Substitutions in a minibinder against a Streptomyces WhiB family transcriptional regulator

Target sequence: MSTAWMSRARCAEPGVDGELFFPRTEANMRQVAEAREMCLSCPVLALCREWALAQMPSLDGIWGGLTHTERIRRRRQEARTAAQAGPGAGVAA

Starting binder: PSPDEAIDAIREALRKLAPSMSEREQKKIEKFLEELKKAKLKSLEDVRKETLKSDAFKNPFNLAIALAVLEELA

Modelled complex:
């Protein structure tokens, strides 16, 4: 529901090519670096990153300066850390 | 809401929120949305799955709008 920030993102600016953020392969280091740099200068970087990490794991593309692979790794580390901290009330994250 | 209603909501949201979308992107999205209506999908989750797979939504702003619409309707 808190998606009003999307209109403030660098990728929402006129003239930005959205396909920049969807490289055919993450091995395309030049394209990945260019997309990451734009995200890192984005005024809503933190909100974008948190939103993307909360999406389904099948979400592709570079979001919040993170590749698909980096988001998978980040989620696994967060789940590992949460499990080590012990269960809270309800379902552990 | 029906899958057809969700598809219409996505079209409208993009029209309002992404007015600077390129002609190429607009054509890819319209073709995709028409194909979804022809597919007679059974659920909003099916609409979400197809949207996530689509080349028409290889733009983070457009994709995020579509996903936000689907979450709102769910």
């Amino acid at each position: 529901m808190s998606t009003a920030w999307m209109s403030r993102a660098r990728c929402a600016e006129p003239g930005v090519d959205g396909e920049l953020f969807f490289p055919r392969t993450e091995a395309n280091m030049r394209q990945v670096a260019e997309a990451r740099e734009m995200c890192l200068s984005c005024p809503v970087l933190a909100l974008c990153r948190e939103w993307a990490l909360a999406q389904m794991p099948s979400l592709d593309g570079i979001w919040g300066g993170l590749t698909h692979t980096e988001r998978i790794r980040r989620r696994r580390q967060e789940a590992r850390t949460a499990a080590q901290a012990g269960p809270g009330a309800g379902v552990a994250a | 809401p029906s899958p057809d209603e969700a598809i219409d909501a996505i079209r409208e949201a993009l029209r309002k929120l992404a007015p600077s979308m390129s002609e190429r992107e607009q054509k890819k999205i319209e073709k995709f949305l028409e194909e979804l209506k022809k597919a007679k999908l059974k659920s909003l989750e099916d609409v979400r799955k197809e949207t996530l797979k689509s080349d028409a939504f290889k733009n983070p702003f457009n994709l995020a709008i579509a996903l936000a619409v689907l979450e709102e309707l769910a």

All structures and binding effects described here are computed, not measured in a laboratory.

Trial 1. There is reason to expect that Arg48→Pro/Leu52→Pro makes binding much weaker. In the binder's third helix, Arg48 rests against target Met56, and Leu52 grazes target Met56, Ser58 and Leu59. The variant has no reliable bound model, probably because prolines interrupt the helix's backbone hydrogen bonds.

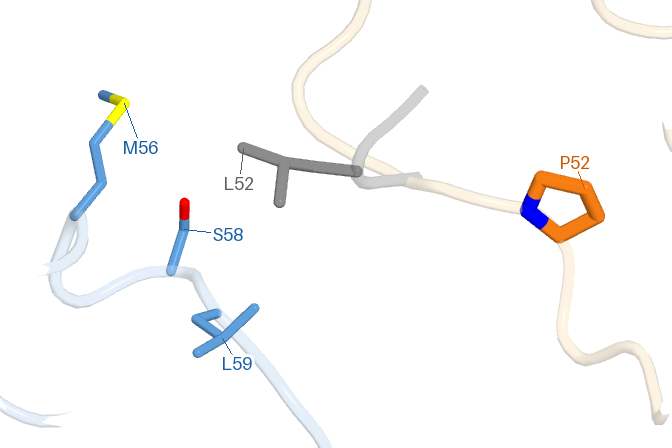
Leu52→Pro, overlaid on the earlier pose near target Met56, Ser58 and Leu59, with the old side chain gray, the new one orange and target residues blue. Here and below, any dashes link polar atoms that lie close in one sampled model; the text follows the consensus of the predictions, so the two can differ.

Trial 2. In terms of predicted binding, Lys58→Phe/Pro60→Met is a large step backward from the running best. The binder's loop residue Lys58 lies against target Phe22 and makes a backbone-to-backbone hydrogen bond with target Glu19. Binder Pro60, opening helix 4, nestles among target Cys11, Gly18, Phe21, Phe22 and Trp63. With both replaced, no convincing complex forms.

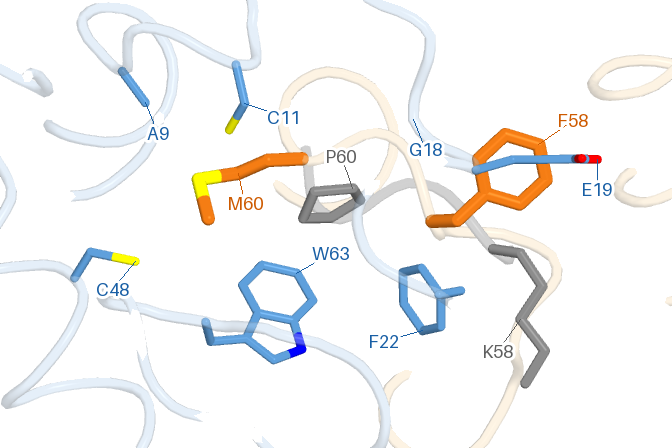
Pro60→Met and Lys58→Phe with target Cys11, Gly18, Glu19, Phe22 and Trp63.

Trial 3. Pro60→Leu/Glu72→Lys is expected to weaken binding greatly, leaving the binder's placement uncertain. Binder Glu72 only brushes target Met1, so suspicion falls on losing Pro60. Leucine is hydrophobic too, but may lack the compact shape that suits this aromatic pocket.

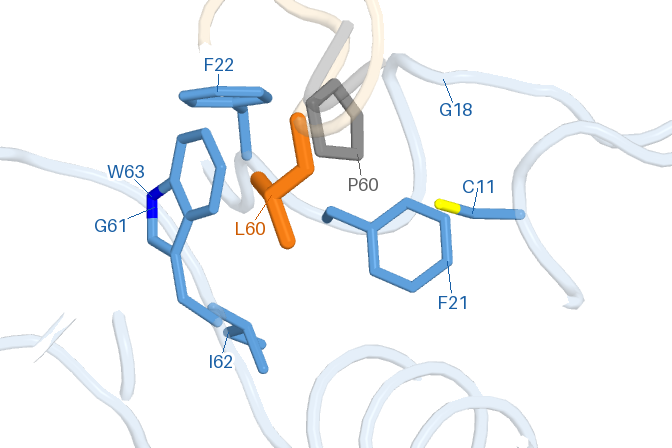
Pro60→Leu with target Cys11, Gly18, Phe21, Phe22 and Trp63.

Trial 4. Once Asn59→His/Ala68→Glu/Ala74→Asn is in the sequence, predicted affinity is higher, and this becomes the running best. In the binder's loop, His59 keeps asparagine's contact with target Gly18 and adds a hydrogen bond to the target's Cys11 backbone. On helix 4, Glu68 touches target Thr3 as alanine did, but also hydrogen-bonds to target Trp51. Binder Leu63 picks up target Phe22, while terminal position 74 stays clear of the interface. Either new hydrogen bond could account for the gain.

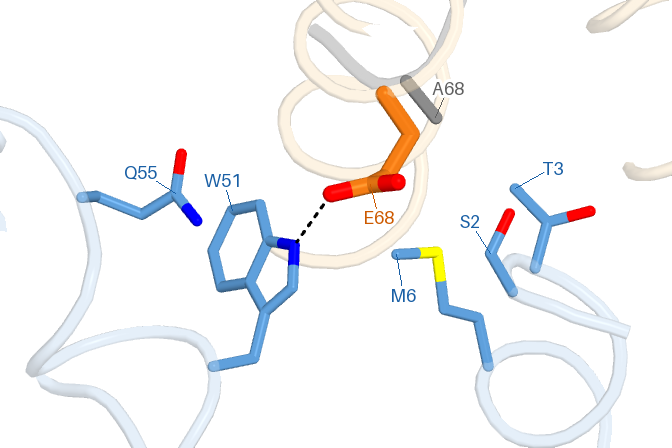
Ala68→Glu with target Thr3, Met6, Trp51 and Gln55.

Trial 5. There is reason to expect that Lys28→Arg/Leu52→Trp makes binding weaker. Lys28, on binder helix 2, forms a salt bridge with target Glu19, which arginine hardly reaches despite its matching charge. Binder Trp52 spreads over target Met56, Ser58 and Leu59, where leucine packs only against Leu59. The broader contact apparently does not repay the lost bridge.

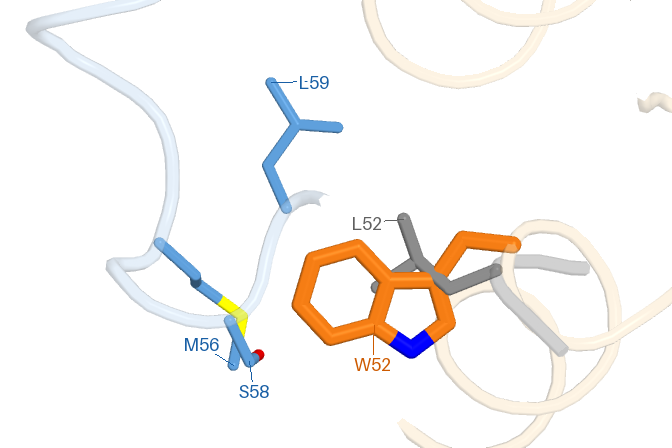
Leu52→Trp with target Met56, Ser58 and Leu59.

Trial 6. In terms of modelled binding, Leu52→Arg/Glu68→Trp falls far behind the running best, with no dependable docking. The binder trades its nonpolar contact with target Leu59 for a long, charged side chain, and its hydrogen-bond acceptor at target Trp51 for a bulky ring. Either could be responsible.

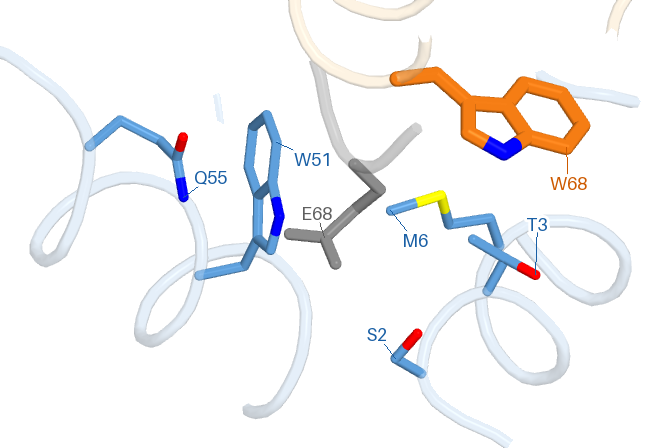
Glu68→Trp, overlaid on the earlier pose near target Thr3, Met6 and Trp51.

Trial 7. Lys58→Pro/Pro60→Leu is expected to weaken binding sharply. It replaces the binder residue lying on target Phe22 and Glu19 along with the ring that fills the neighboring pocket, and no trustworthy complex emerges. A proline earlier in the loop seems no replacement for the one at 60.

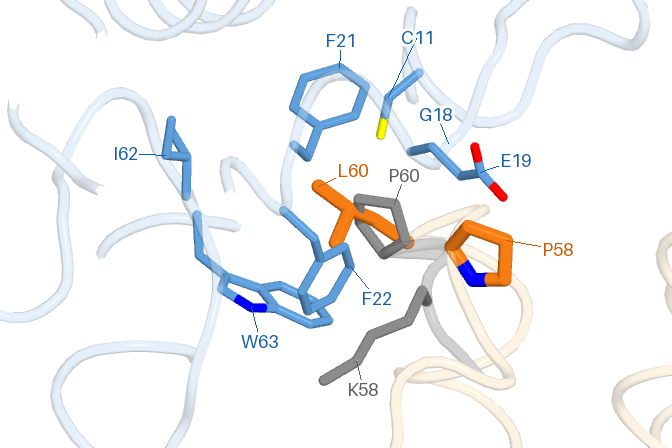
Pro60→Leu and Lys58→Pro with target Gly18, Glu19, Phe21, Phe22 and Trp63.

Trial 8. Once Pro60→Asp/Leu67→Val is in the sequence, computed affinity is much lower, and the binder finds no clear position. Aspartate would bring charge into the largely nonpolar pocket at target Phe21, Phe22 and Trp63. Valine shortens the helix 4 side chain resting on target Trp51. Every replacement of binder Pro60 so far accompanies a steep loss, though none is made alone.

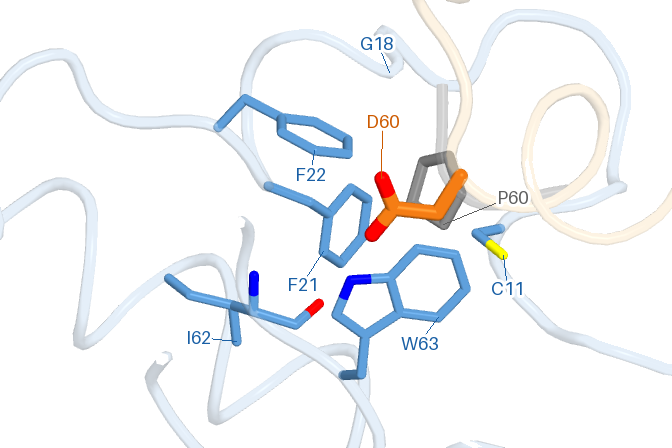
Pro60→Asp, overlaid on the earlier pose near target Phe21, Phe22 and Trp63.

Trial 9. There is reason to expect that Phe61→Ile/Leu63→Met makes binding stronger, and both helix 4 substitutions join the running best. Binder Ile61 keeps phenylalanine's contacts with target Met6 and Ala12, and exchanges Ser7 for Ala9 and Cys11. Its branched shape may fit this patch more closely than a flat ring. Binder Met63 stays on target Trp63 but leaves Phe22. Elsewhere, binder Pro19 meets target Ala12, and binder Ser20 leaves target Pro14.

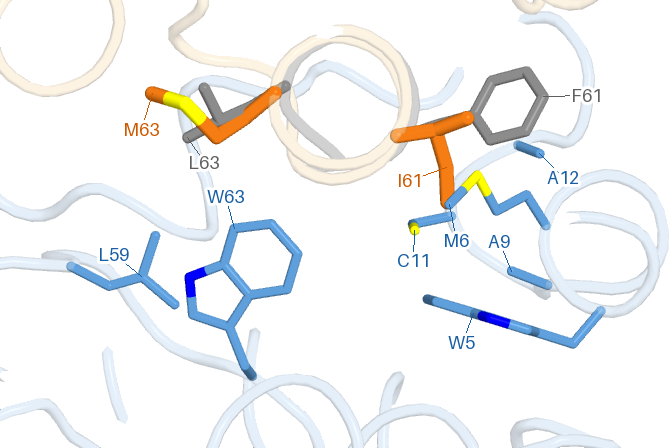
Phe61→Ile and Leu63→Met with target Met6, Ala9, Cys11, Ala12 and Trp63.

Trial 10. In terms of predicted binding, Ser54→Gly/Lys58→Pro/Ile61→Arg is a major setback from the running best. Binder Arg61 keeps target Met6 and Ala12 but misses Ala9 and Cys11. Binder Pro58 retains the backbone bond to target Glu19 but leaves Phe22, and binder Glu68 stops packing against target Met6 and Trp51. The binder's loop gains a backbone hydrogen bond from Gly54 to target Asp60, but this and other new contacts seem not to offset the poorer packing along helix 4.

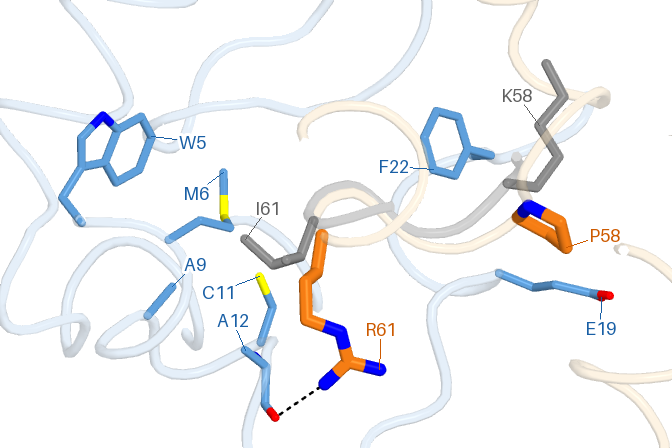
Ile61→Arg and Lys58→Pro with target Met6, Ala9, Cys11, Ala12, Glu19 and Phe22.

Trial 11. Leu52→Tyr/His59→Met/Ile61→Leu is expected to weaken binding considerably. Binder Tyr52 simply keeps the contact with target Leu59. Binder Met59 still touches target Gly18 but lacks histidine's hydrogen bond to Cys11, and binder Lys58 loses its backbone bond to target Glu19. Binder Leu61 misses target Ala9 and Cys11, suggesting that shape matters here as well as hydrophobicity.

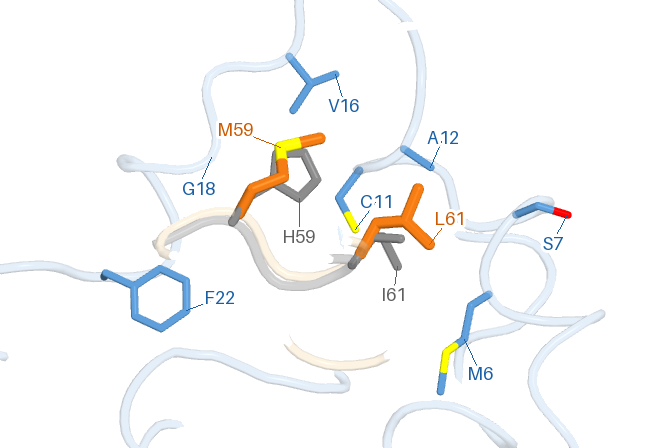
Ile61→Leu and His59→Met with target Met6, Cys11, Ala12 and Gly18.

Trial 12. Once Thr51→Ile/Leu52→Glu is in the sequence, predicted affinity is about unchanged, and the running best stands. Position 51, on binder helix 3, makes no lasting target contact with either side chain. Binder Glu52 swaps packing against target Leu59 for a hydrogen bond to target Ser58, possibly an even exchange.

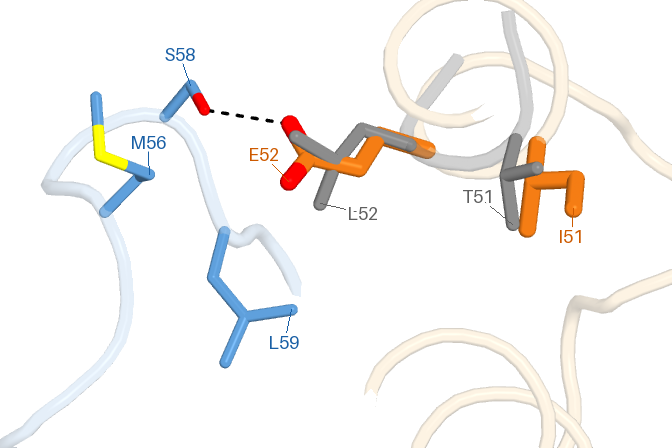
Leu52→Glu and Thr51→Ile with target Met56, Ser58 and Leu59.

Trial 13. There is reason to expect that Ile61→His/Leu67→Val makes binding far weaker. Binder His61 gains a hydrogen bond to the target's Met6 backbone but, like arginine and leucine, misses Ala9 and Cys11. Binder Val67 still reaches target Trp51, while binder Pro19 loses target Ala12. The new bond may be poor compensation for isoleucine's fit, though valine could share the blame.

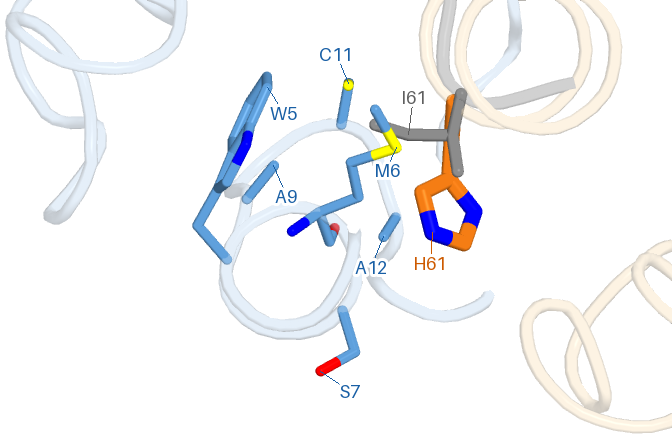
Ile61→His with target Met6, Ala9, Cys11 and Ala12.

Trial 14. In terms of predicted binding, Leu17→Lys/Leu52→Glu is an improvement over the running best and replaces it. Binder Glu52 again leaves target Leu59 to hydrogen-bond with Ser58, this time also packing against it. Binder Glu68 loses its contact with target Met6. Position 17, on binder helix 1, has no persistent target contact before or after. Since Glu52 brings no gain in trial 12, Lys17 may help indirectly, but the contacts do not settle this.

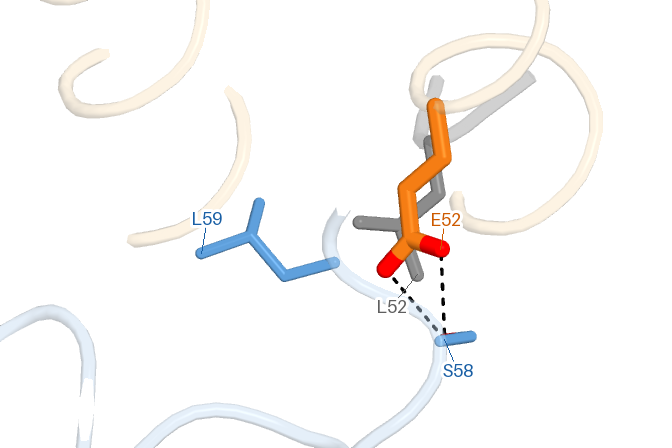
Leu52→Glu with target Ser58 and Leu59.

Trial 15. Glu52→Gln/Lys58→Ser/Met63→Ile is expected to weaken binding severely, and no credible bound structure results. The binder loses the charge facing target Ser58, the long side chain lying on target Phe22 and the flexible methionine against target Trp63. Their separate costs cannot be told apart.

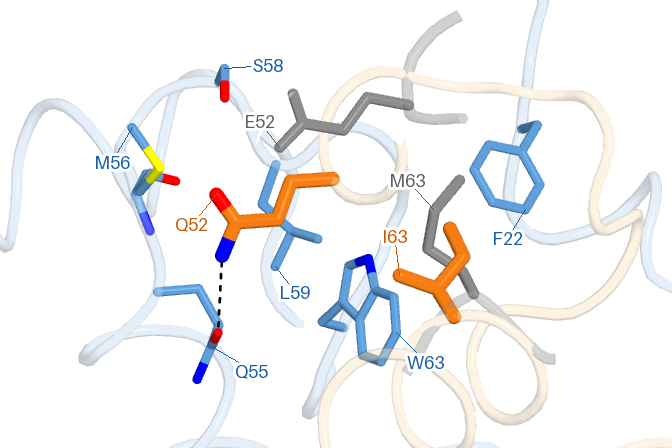
Glu52→Gln and Met63→Ile with target Phe22, Ser58, Leu59 and Trp63.

Trial 16. Once Leu36→Met/Thr51→Ile is in the sequence, computed affinity is essentially the same, so neither substitution is kept. These positions, on binder helices 2 and 3, do not consistently touch the target before or after, which fits the neutral outcome.

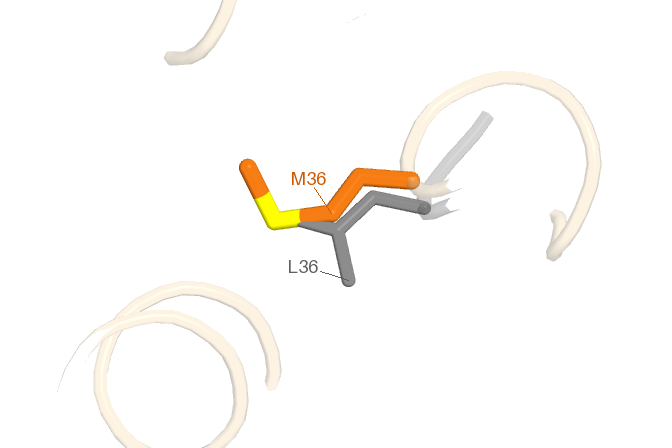
Leu36→Met, with no target residue near enough to be drawn.

The best design overall comes from trial 14 and carries Leu17→Lys/Leu52→Glu/Asn59→His/Phe61→Ile/Leu63→Met/Ala68→Glu/Ala74→Asn. It is predicted to bind far better than the starting binder, and its interface is modelled with confidence.

Final binder: PSPDEAIDAIREALRKKAPSMSEREQKKIEKFLEELKKAKLKSLEDVRKETEKSDAFKHPINMAIALEVLEELN

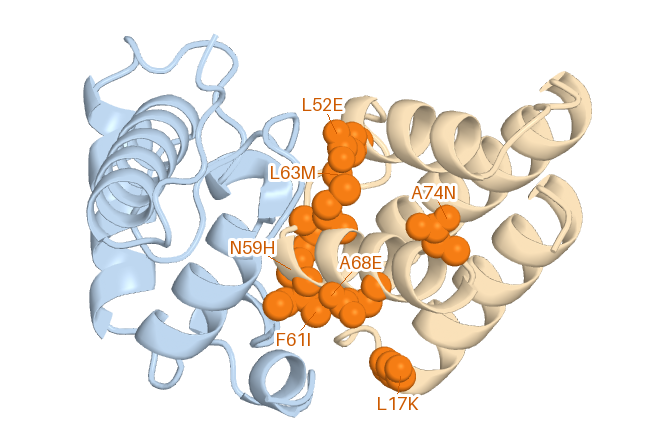
The whole final complex, with the target pale blue, the binder pale orange and side chains that differ from the start as orange spheres.

The predictions favor an interface carried by binder helix 4 and the loop before it. At its center, they favor proline at 60 in the pocket of target Cys11, Gly18, Phe21, Phe22 and Trp63, and isoleucine at 61 against target Trp5, Met6, Ala9, Cys11 and Ala12. Nonpolar Met63, Ala64 and Leu67 on the binder cover target Trp63 and Trp51.

Around this core, the favored binder residues are polar: Lys28 bridging to target Glu19, Lys58 lying on target Phe22 with its backbone bonded to Glu19, His59 bonding to the target's Cys11 backbone, Glu68 to target Trp51, and Arg48 and Glu52 to target Ser58.

The predictions argue against replacing binder Pro60 or Lys58, putting arginine, leucine or histidine at 61, shortening Leu67, placing prolines in helix 3, or adding bulk at 52 or 68. Because every trial combines substitutions, these preferences are inferences, best supported at 58, 60 and 61, where different replacements repeatedly accompany large predicted losses.